# Mutating a helical minibinder against a TIGR03936 family protein

The target is a TIGR03936 family radical SAM-associated protein from Actinomycetota, possibly a single domain of it.

Target sequence: MRLRIRFTKQGKVRFTSHRDVARIWERTLRRVALPVARSQGFSPRPKVHFGLALPTGYESLAEYLDVDLVEGTHVDAATLPGPLTAALPGGLAATAAAEVDPRAPSLQHAVTSSRWEIEVTGLDLPTLEARCEDLLAAPELVMARQRKGKDVSDDVRPHLFHLQPTTPVDGGALLIAELGTLGRALRPRELVALLGVGAGEGKVCRTHQFTEHDGTRSEPLTPLAAAAPAAAPGPVSPADHPSPAPHAEARAS

Starting binder, 67 residues: ASPAWHRRMLRKALRYFRRELRRAIRRYRRHVAEGSGNAEAIENDIRSIRRVIFQIREAQKDLREVR

Predicted starting complex, target first:
Amino acid sequence: MRLRIRFTKQGKVRFTSHRDVARIWERTLRRVALPVARSQGFSPRPKVHFGLALPTGYESLAEYLDVDLVEGTHVDAATLPGPLTAALPGGLAATAAAEVDPRAPSLQHAVTSSRWEIEVTGLDLPTLEARCEDLLAAPELVMARQRKGKDVSDDVRPHLFHLQPTTPVDGGALLIAELGTLGRALRPRELVALLGVGAGEGKVCRTHQFTEHDGTRSEPLTPLAAAAPAAAPGPVSPADHPSPAPHAEARAS
Amino acid sequence: ASPAWHRRMLRKALRYFRRELRRAIRRYRRHVAEGSGNAEAIENDIRSIRRVIFQIREAQKDLREVR
Repeated sequence: MRLRIRFTKQGKVRFTSHRDVARIWERTLRRVALPVARSQGFSPRPKVHFGLALPTGYESLAEYLDVDLVEGTHVDAATLPGPLTAALPGGLAATAAAEVDPRAPSLQHAVTSSRWEIEVTGLDLPTLEARCEDLLAAPELVMARQRKGKDVSDDVRPHLFHLQPTTPVDGGALLIAELGTLGRALRPRELVALLGVGAGEGKVCRTHQFTEHDGTRSEPLTPLAAAAPAAAPGPVSPADHPSPAPHAEARAS
Repeated sequence: ASPAWHRRMLRKALRYFRRELRRAIRRYRRHVAEGSGNAEAIENDIRSIRRVIFQIREAQKDLREVR
């Protein structure tokens, strides 16, 4: 049995590293006595598979991990978020859990984009709007990005799925961005660097992660145990946010 | 204990971002010396890292006032 867990990371805890978050989760899974399977070999490790790393300092409403349970274990995934949250430090909360097909692609392979809410400092809203239009209109956007300590030139234009400046804030404006994750994912800090002179990064939150199957986009948490609606869930559902009613599409027929 | 754990976490984060800042400054200097067109983007990155360092220092101050 493989469980997928969605969790949030908000507040002072945003400054924990990915490695620290992994250690916290391994301790938490032990504290709730979830029977996690272990890897083979001389140094067996708990089979916990994290999704795409969240850069240290960012917040998130949509982090994911998969956990393999000991063979023959059955757990009602819907009961897990409460006990998990109670065992997590403040600022980390489990918001959903579901059984997933253990033969499906890994989280890191399946996710094709993330949606971000970015405070862009140093630009007013009209300037941010004009610069986002320029980025989206460009046929290519070549930038140097670090790989193993070296600068490598990448065209990052294919990673710009959507840029939506929204509202003014103190010292800048809010930007909703959907950024591609395949290959070398584009990070919000890199997008802010592309915005050019005067642009800085404020608070950053990953609000969604998306998968794509046969042209249909959805979030990684589609319950196996739900009598699936005749149609797959849409690319984005408001019901998948931290305090949603279950995303259930009743078929009145 | 929650306060002690948070203090240790913030110290680790501060060390990480100070290292990142040093890397970014070296990268900036290299691109300026080579005449590369990337210096402005790196300068923006440096500014972002300094802002994060400032936020960590403010969080450390808040924890010292809780006794």

The binder lays two helices across the site. At one end, its Ala13, Val52 and Ile56 gather around target Phe15, while its Lys12 pairs with target Asp20. Further along, helix 1 passes target Thr56 and reaches Ala144, Gln146 and Asp151. Helix 2 runs past target Arg189 and follows the stretch from Gly196 to Gly202, hydrogen bonding to its backbone.

All structures and binding effects here are predicted by computation rather than measured in a laboratory. Each round makes one mutation in the incumbent, the best design so far.

## Round 1: L10K

With L10K on the binder, predicted affinity falls sharply relative to the starting design. Leu10, in helix 1, only grazes target Phe15, yet with lysine there the binder cannot be placed reliably. A charge may be costly beside this hydrophobic patch, though there is no dependable structure to confirm it.

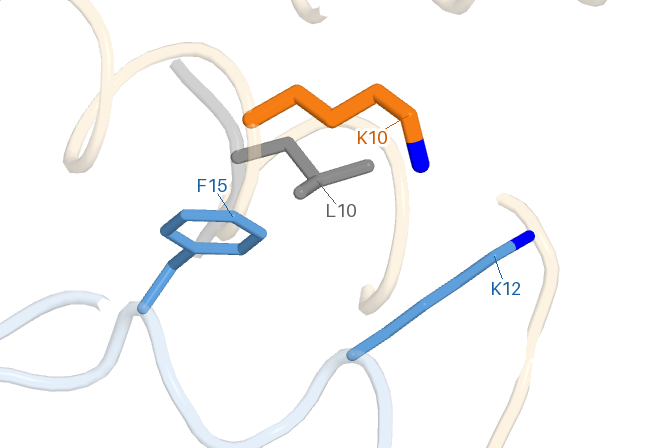
L10K near target Lys12 and Phe15, with the old side chain in gray, the new one in orange and target residues in blue. Throughout, dashed lines are the polar contacts of just the one model drawn; the text follows the consensus of the predictions, so the two can differ.

## Round 2: H6W

The affinity prediction for H6W is an improvement, and this variant becomes the incumbent. His6, in helix 1, just brushes target Lys12, whereas tryptophan rests against both Lys12 and Val13. Binder Met9 moves from target Lys12 to Asp20, and binder Arg27 and His31 lose their polar links to target Asp151. The larger ring probably covers enough nonpolar surface to outweigh those losses.

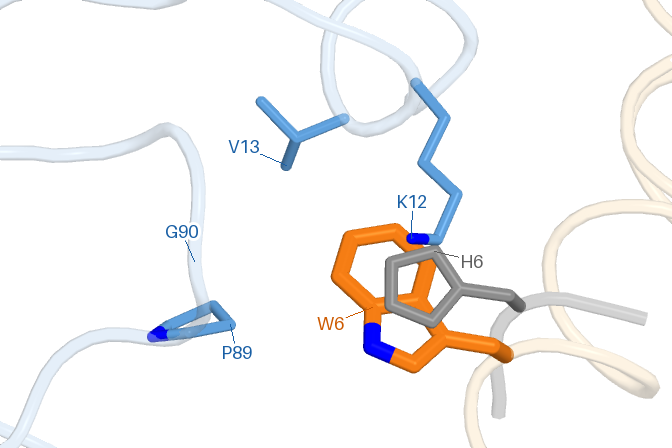
H6W with target Lys12, Val13, Pro89 and Gly90.

## Round 3: Q55Y

The Q55Y variant is dropped, as it is predicted to bind worse than the incumbent. Gln55, in helix 2, hydrogen bonds to target Arg14 and lies against Phe15, while tyrosine makes only glancing contact with either. Binder Ser48 gains a backbone hydrogen bond to the target, but Arg51 leaves target Gly202. The rigid ring seems unable to do both of glutamine's jobs.

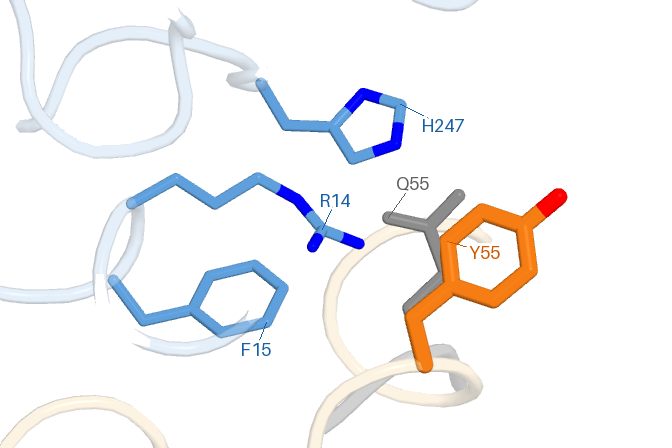
Q55Y with target Arg14, Phe15 and His247.

## Round 4: D45A

D45A greatly decreases computed affinity relative to the incumbent. Asp45, in helix 2, forms a salt bridge with target Arg189 in the starting design, although the two hardly meet in the incumbent. Alanine leaves no reliable binding arrangement. A negative charge near the arginine may matter more than the light contact suggests.

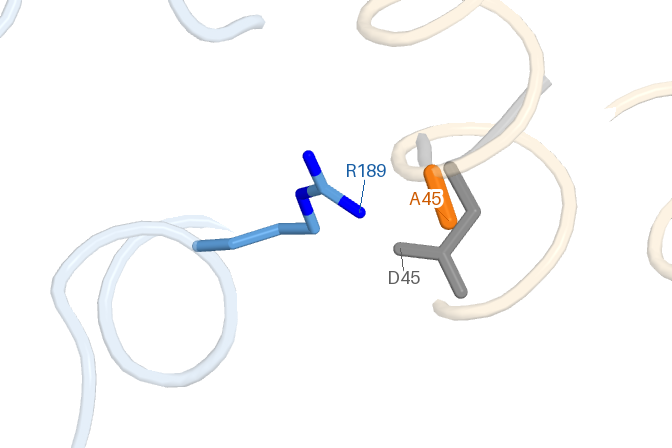
D45A laid onto the incumbent's pose, beside target Arg189.

## Round 5: V52R

For V52R, the prediction is a steep decline in affinity from the incumbent. Val52, in helix 2, sits against target Phe15. Arginine instead forms a salt bridge with target Glu201 and a hydrogen bond to the Gly202 backbone. The binder shifts, separating its Gln55 from target Arg14 and its Met9 from target Asp20. The new polar bonds apparently cannot repay that disruption.

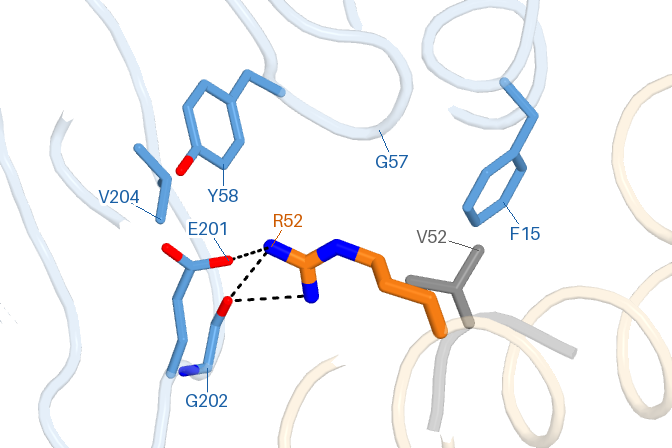
V52R with target Phe15, Gly57, Tyr58, Glu201, Gly202 and Val204.

## Round 6: S48Y

The S48Y variant is set aside, with weaker expected binding than the incumbent. Ser48, in helix 2, hydrogen bonds to target Glu201. Tyrosine reaches the backbone of target Thr56 with a hydrogen bond and leans on Arg189 and Glu201, while binder Arg51 loses touch with target Gly202. Despite the added contacts, the ring may be too bulky for the helix to sit well.

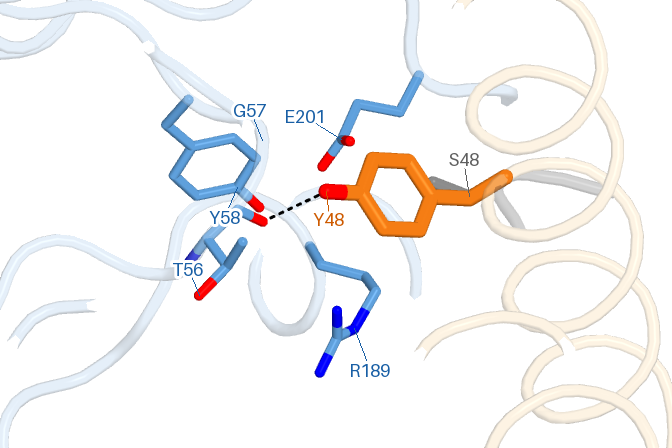
S48Y with target Thr56, Gly57, Tyr58, Arg189 and Glu201.

## Round 7: Q55R

With Q55R, modelled affinity drops far below the incumbent's. Glutamine's contacts with target Arg14 and Phe15 disappear, and the binder adopts a different pose, with Arg55 against target Ala78. Arginine beside target Arg14 would bring like charges together. Taken with Q55Y, this suggests that the position suits a neutral polar side chain of moderate size.

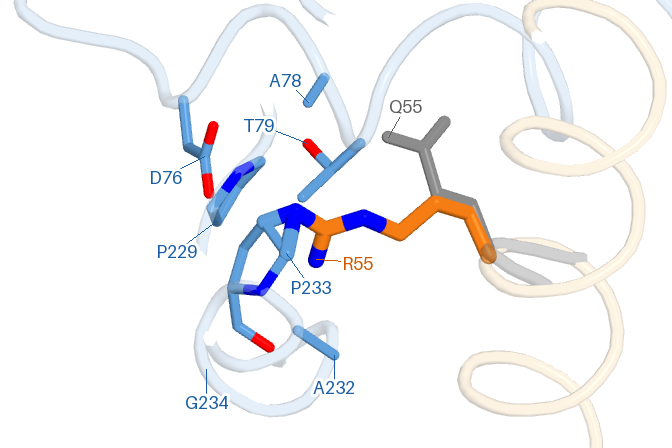
Q55R with the old binder laid onto the new pose, near target residues including Asp76, Ala78 and Thr79.

## Round 8: D45T

The affinity prediction for D45T shows a large decline from the incumbent. As with alanine, replacing the aspartate near target Arg189 leaves no trustworthy pose. Threonine is polar but less suited to helices, while alanine favors them. Their shared lack of negative charge is therefore the likelier explanation.

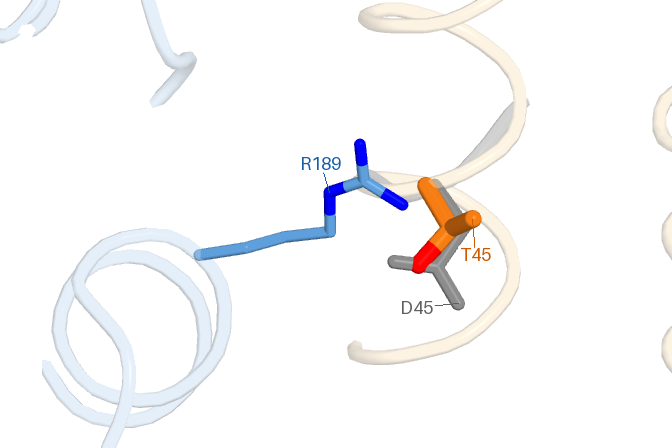
D45T laid onto the incumbent's pose, beside target Arg189.

## Round 9: S48E

The S48E variant is dropped, being predicted to bind far worse than the incumbent. Where serine hydrogen bonds to target Glu201, glutamate bonds to that residue's backbone and presses against it, bringing two negative charges close. Both replacements of Ser48 add bulk, and repulsion plausibly makes this one the more costly.

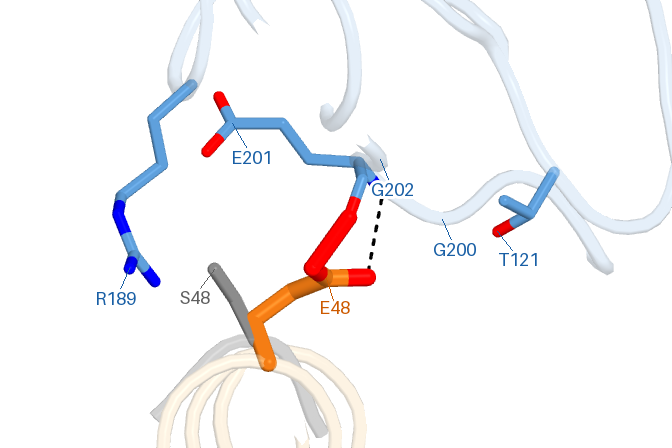
S48E with target Thr121, Arg189, Gly200, Glu201 and Gly202.

## Round 10: F17H

F17H on the binder lowers predicted affinity sharply relative to the incumbent. Phe17, in helix 1, rests on target Thr56, and so does histidine, so the contacts do not explain the result. The smaller, more polar ring may be harder to bury or may support the binder's fold less well.

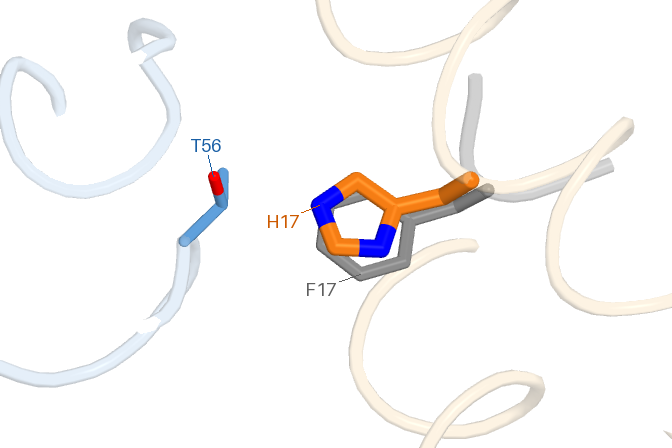
F17H beside target Thr56.

## Round 11: R47F

Computed affinity for R47F marks a decline from the incumbent. Arg47, in helix 2, skims target Ala199, while phenylalanine settles on Gly200 and the binder shifts. Binder Met9 trades target Asp20 for Phe15, and Gln55 loses its hydrogen bond to target Arg14. A local gain in packing appears to cost contacts further along the interface.

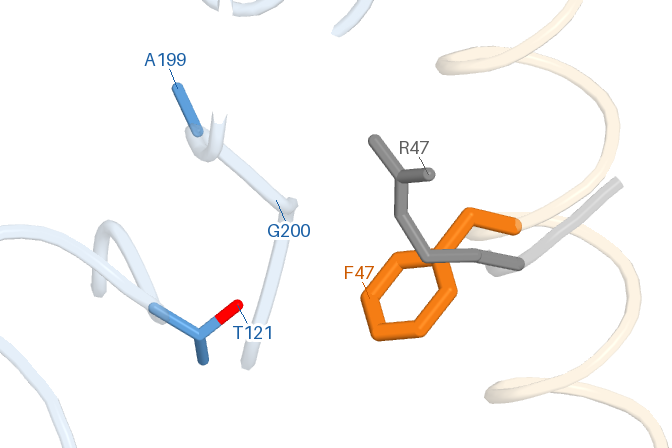
R47F with target Thr121, Ala199 and Gly200.

## Round 12: R27D

The R27D variant is not kept, since it is expected to bind worse than the incumbent. Arg27, in helix 1, lies along target Gln146, whereas aspartate makes no lasting contact. Binder Arg51 also leaves target Gly202. Aspartate is probably too short, and its charge is a poor match for nearby target Asp151.

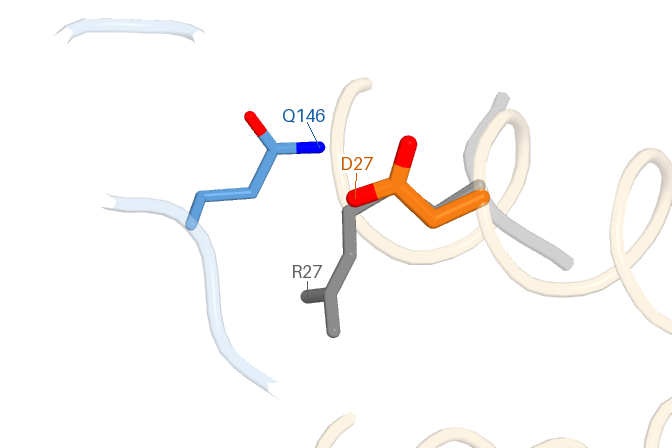
R27D beside target Gln146.

## Round 13: L10G

With L10G, predicted affinity decreases relative to the incumbent. Glycine gives up leucine's light contact with target Phe15, and binder Arg51 and Gln55 lose their links to target Gly202 and Arg14, respectively. Glycine may also loosen the helix. Both mutations here suggest a need for a nonpolar side chain, with its removal costing less than a positive charge.

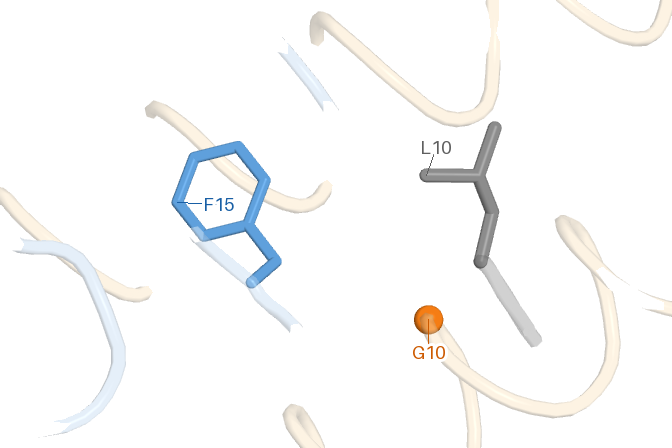
L10G beside target Phe15.

## Round 14: N38F

The affinity prediction for N38F is a large improvement, and the new incumbent carries both H6W and N38F. Asn38, in helix 2, has no persistent contact with the target. Phenylalanine lies across target Val142, Met143 and Ala144, a nonpolar stretch of strand suited to an aromatic ring.

Nearby, binder Arg27 regains its hydrogen bond to the target Ala144 backbone, and both Arg27 and Arg30 form salt bridges with target Asp151. Binder Arg51 loses its contacts with target Glu201 and Gly202, and Val52 leaves target Phe15. Anchoring this end of the binder seems worth the trade.

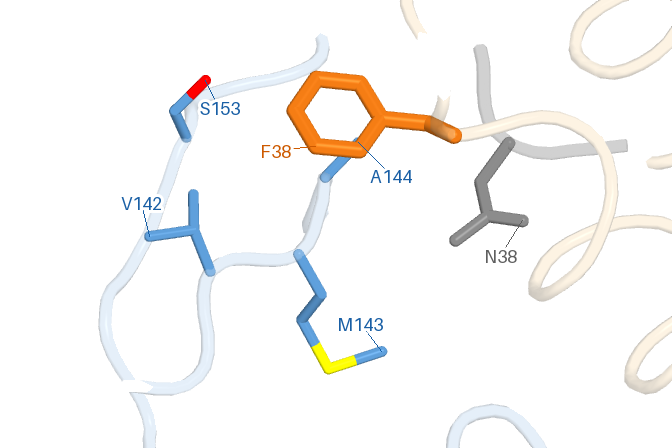
N38F with target Val142, Met143, Ala144 and Ser153.

## Round 15: F38S

The F38S variant is dropped, with far weaker predicted binding than the new incumbent. Serine does not hold the target strand that phenylalanine covers. Binder Arg27 loses its bond to target Ala144, and Arg30 and His31 lose theirs to target Asp151. Binder Arg51 and Val52 recover their earlier contacts without making up the difference, which supports the idea of the ring as an anchor.

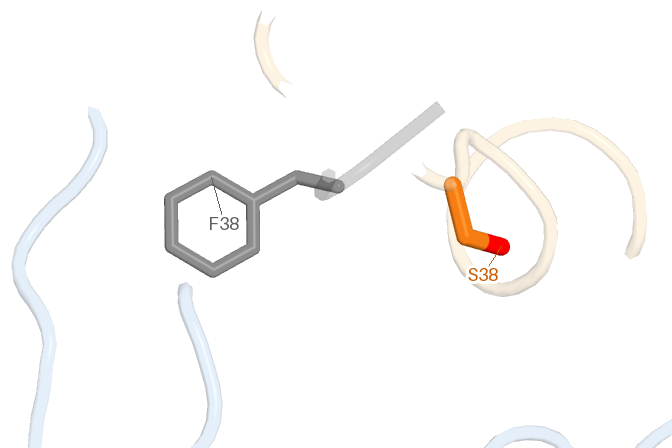
F38S with the old binder laid onto the new pose and no target residue near enough to draw.

## Round 16: I56V

With I56V, modelled affinity roughly matches that of the incumbent, which keeps Ile56. Both side chains meet target Phe15 from helix 2, and the variant adds a contact between binder Tyr16 and target Thr56. Valine is also branched and nonpolar, so isoleucine's extra carbon appears dispensable.

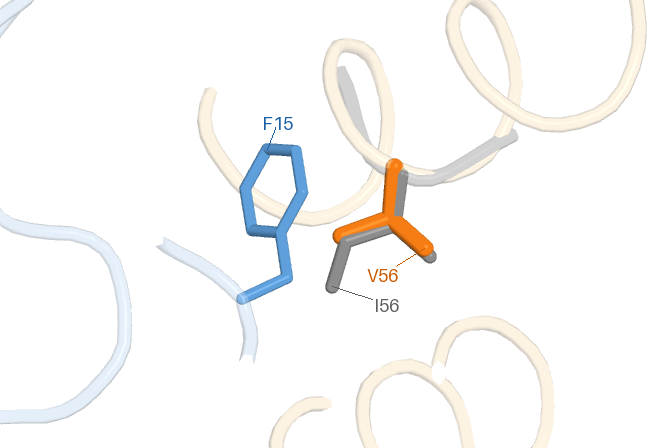
I56V beside target Phe15.

## Round 17: E40Q

Predicted affinity for E40Q shows no clear departure from the incumbent, so Glu40 stays. This helix 2 glutamate touches target Gly196 and Val197 and hydrogen bonds to the Val197 backbone. Glutamine retains only the packing against Val197, suggesting that neither the charge nor that bond contributes much overall.

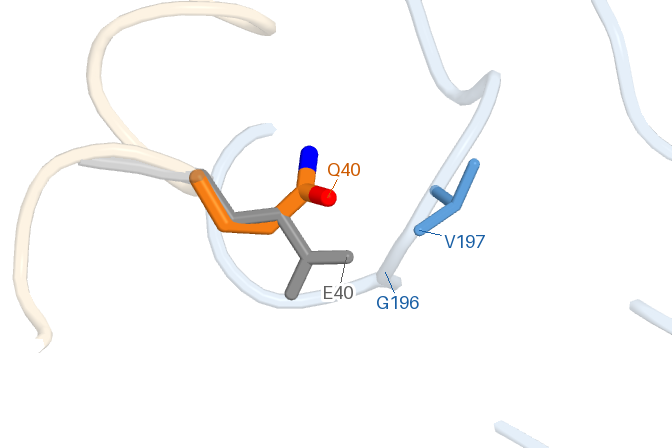
E40Q with target Gly196 and Val197.

## The resulting design

The best design carries H6W and N38F. It is predicted to bind far better than the starting design, with a confidently modelled interface.

Final sequence: ASPAWWRRMLRKALRYFRRELRRAIRRYRRHVAEGSGFAEAIENDIRSIRRVIFQIREAQKDLREVR

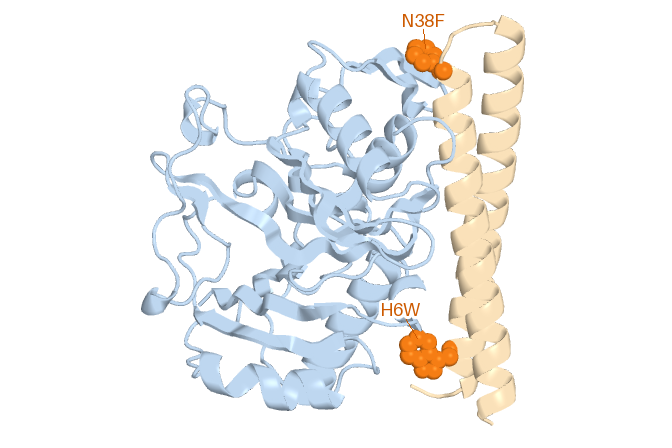
The final complex, with the target in pale blue, the binder in pale orange, and binder Trp6 and Phe38 as orange spheres.

## What this target wants from a binder

The predictions favor an aromatic anchor at each end of the interface: binder Trp6 against target Lys12 and Val13, and binder Phe38 across target Val142 to Ala144. They also favor Phe17 against target Thr56, and nonpolar side chains at binder positions 10 and 56 around target Phe15. Valine is preferred to arginine at position 52, although that comparison precedes N38F.

Among the binder's polar positions, the preferences are a negative Asp45 near target Arg189, a small Ser48 beside target Glu201, a neutral Gln55 bonding to target Arg14, and a long, positive Arg27 reaching target Gln146 and Asp151. Conservative changes at binder positions 40 and 56 appear tolerated.

The predictions argue against positive charge at binder positions 10, 52 and 55, negative charge at 27 and 48, and aromatic rings at 47, 48 and 55. They also disfavor glycine at 10, loss of the charge at 45, and smaller polar replacements for the phenylalanines at 17 and 38.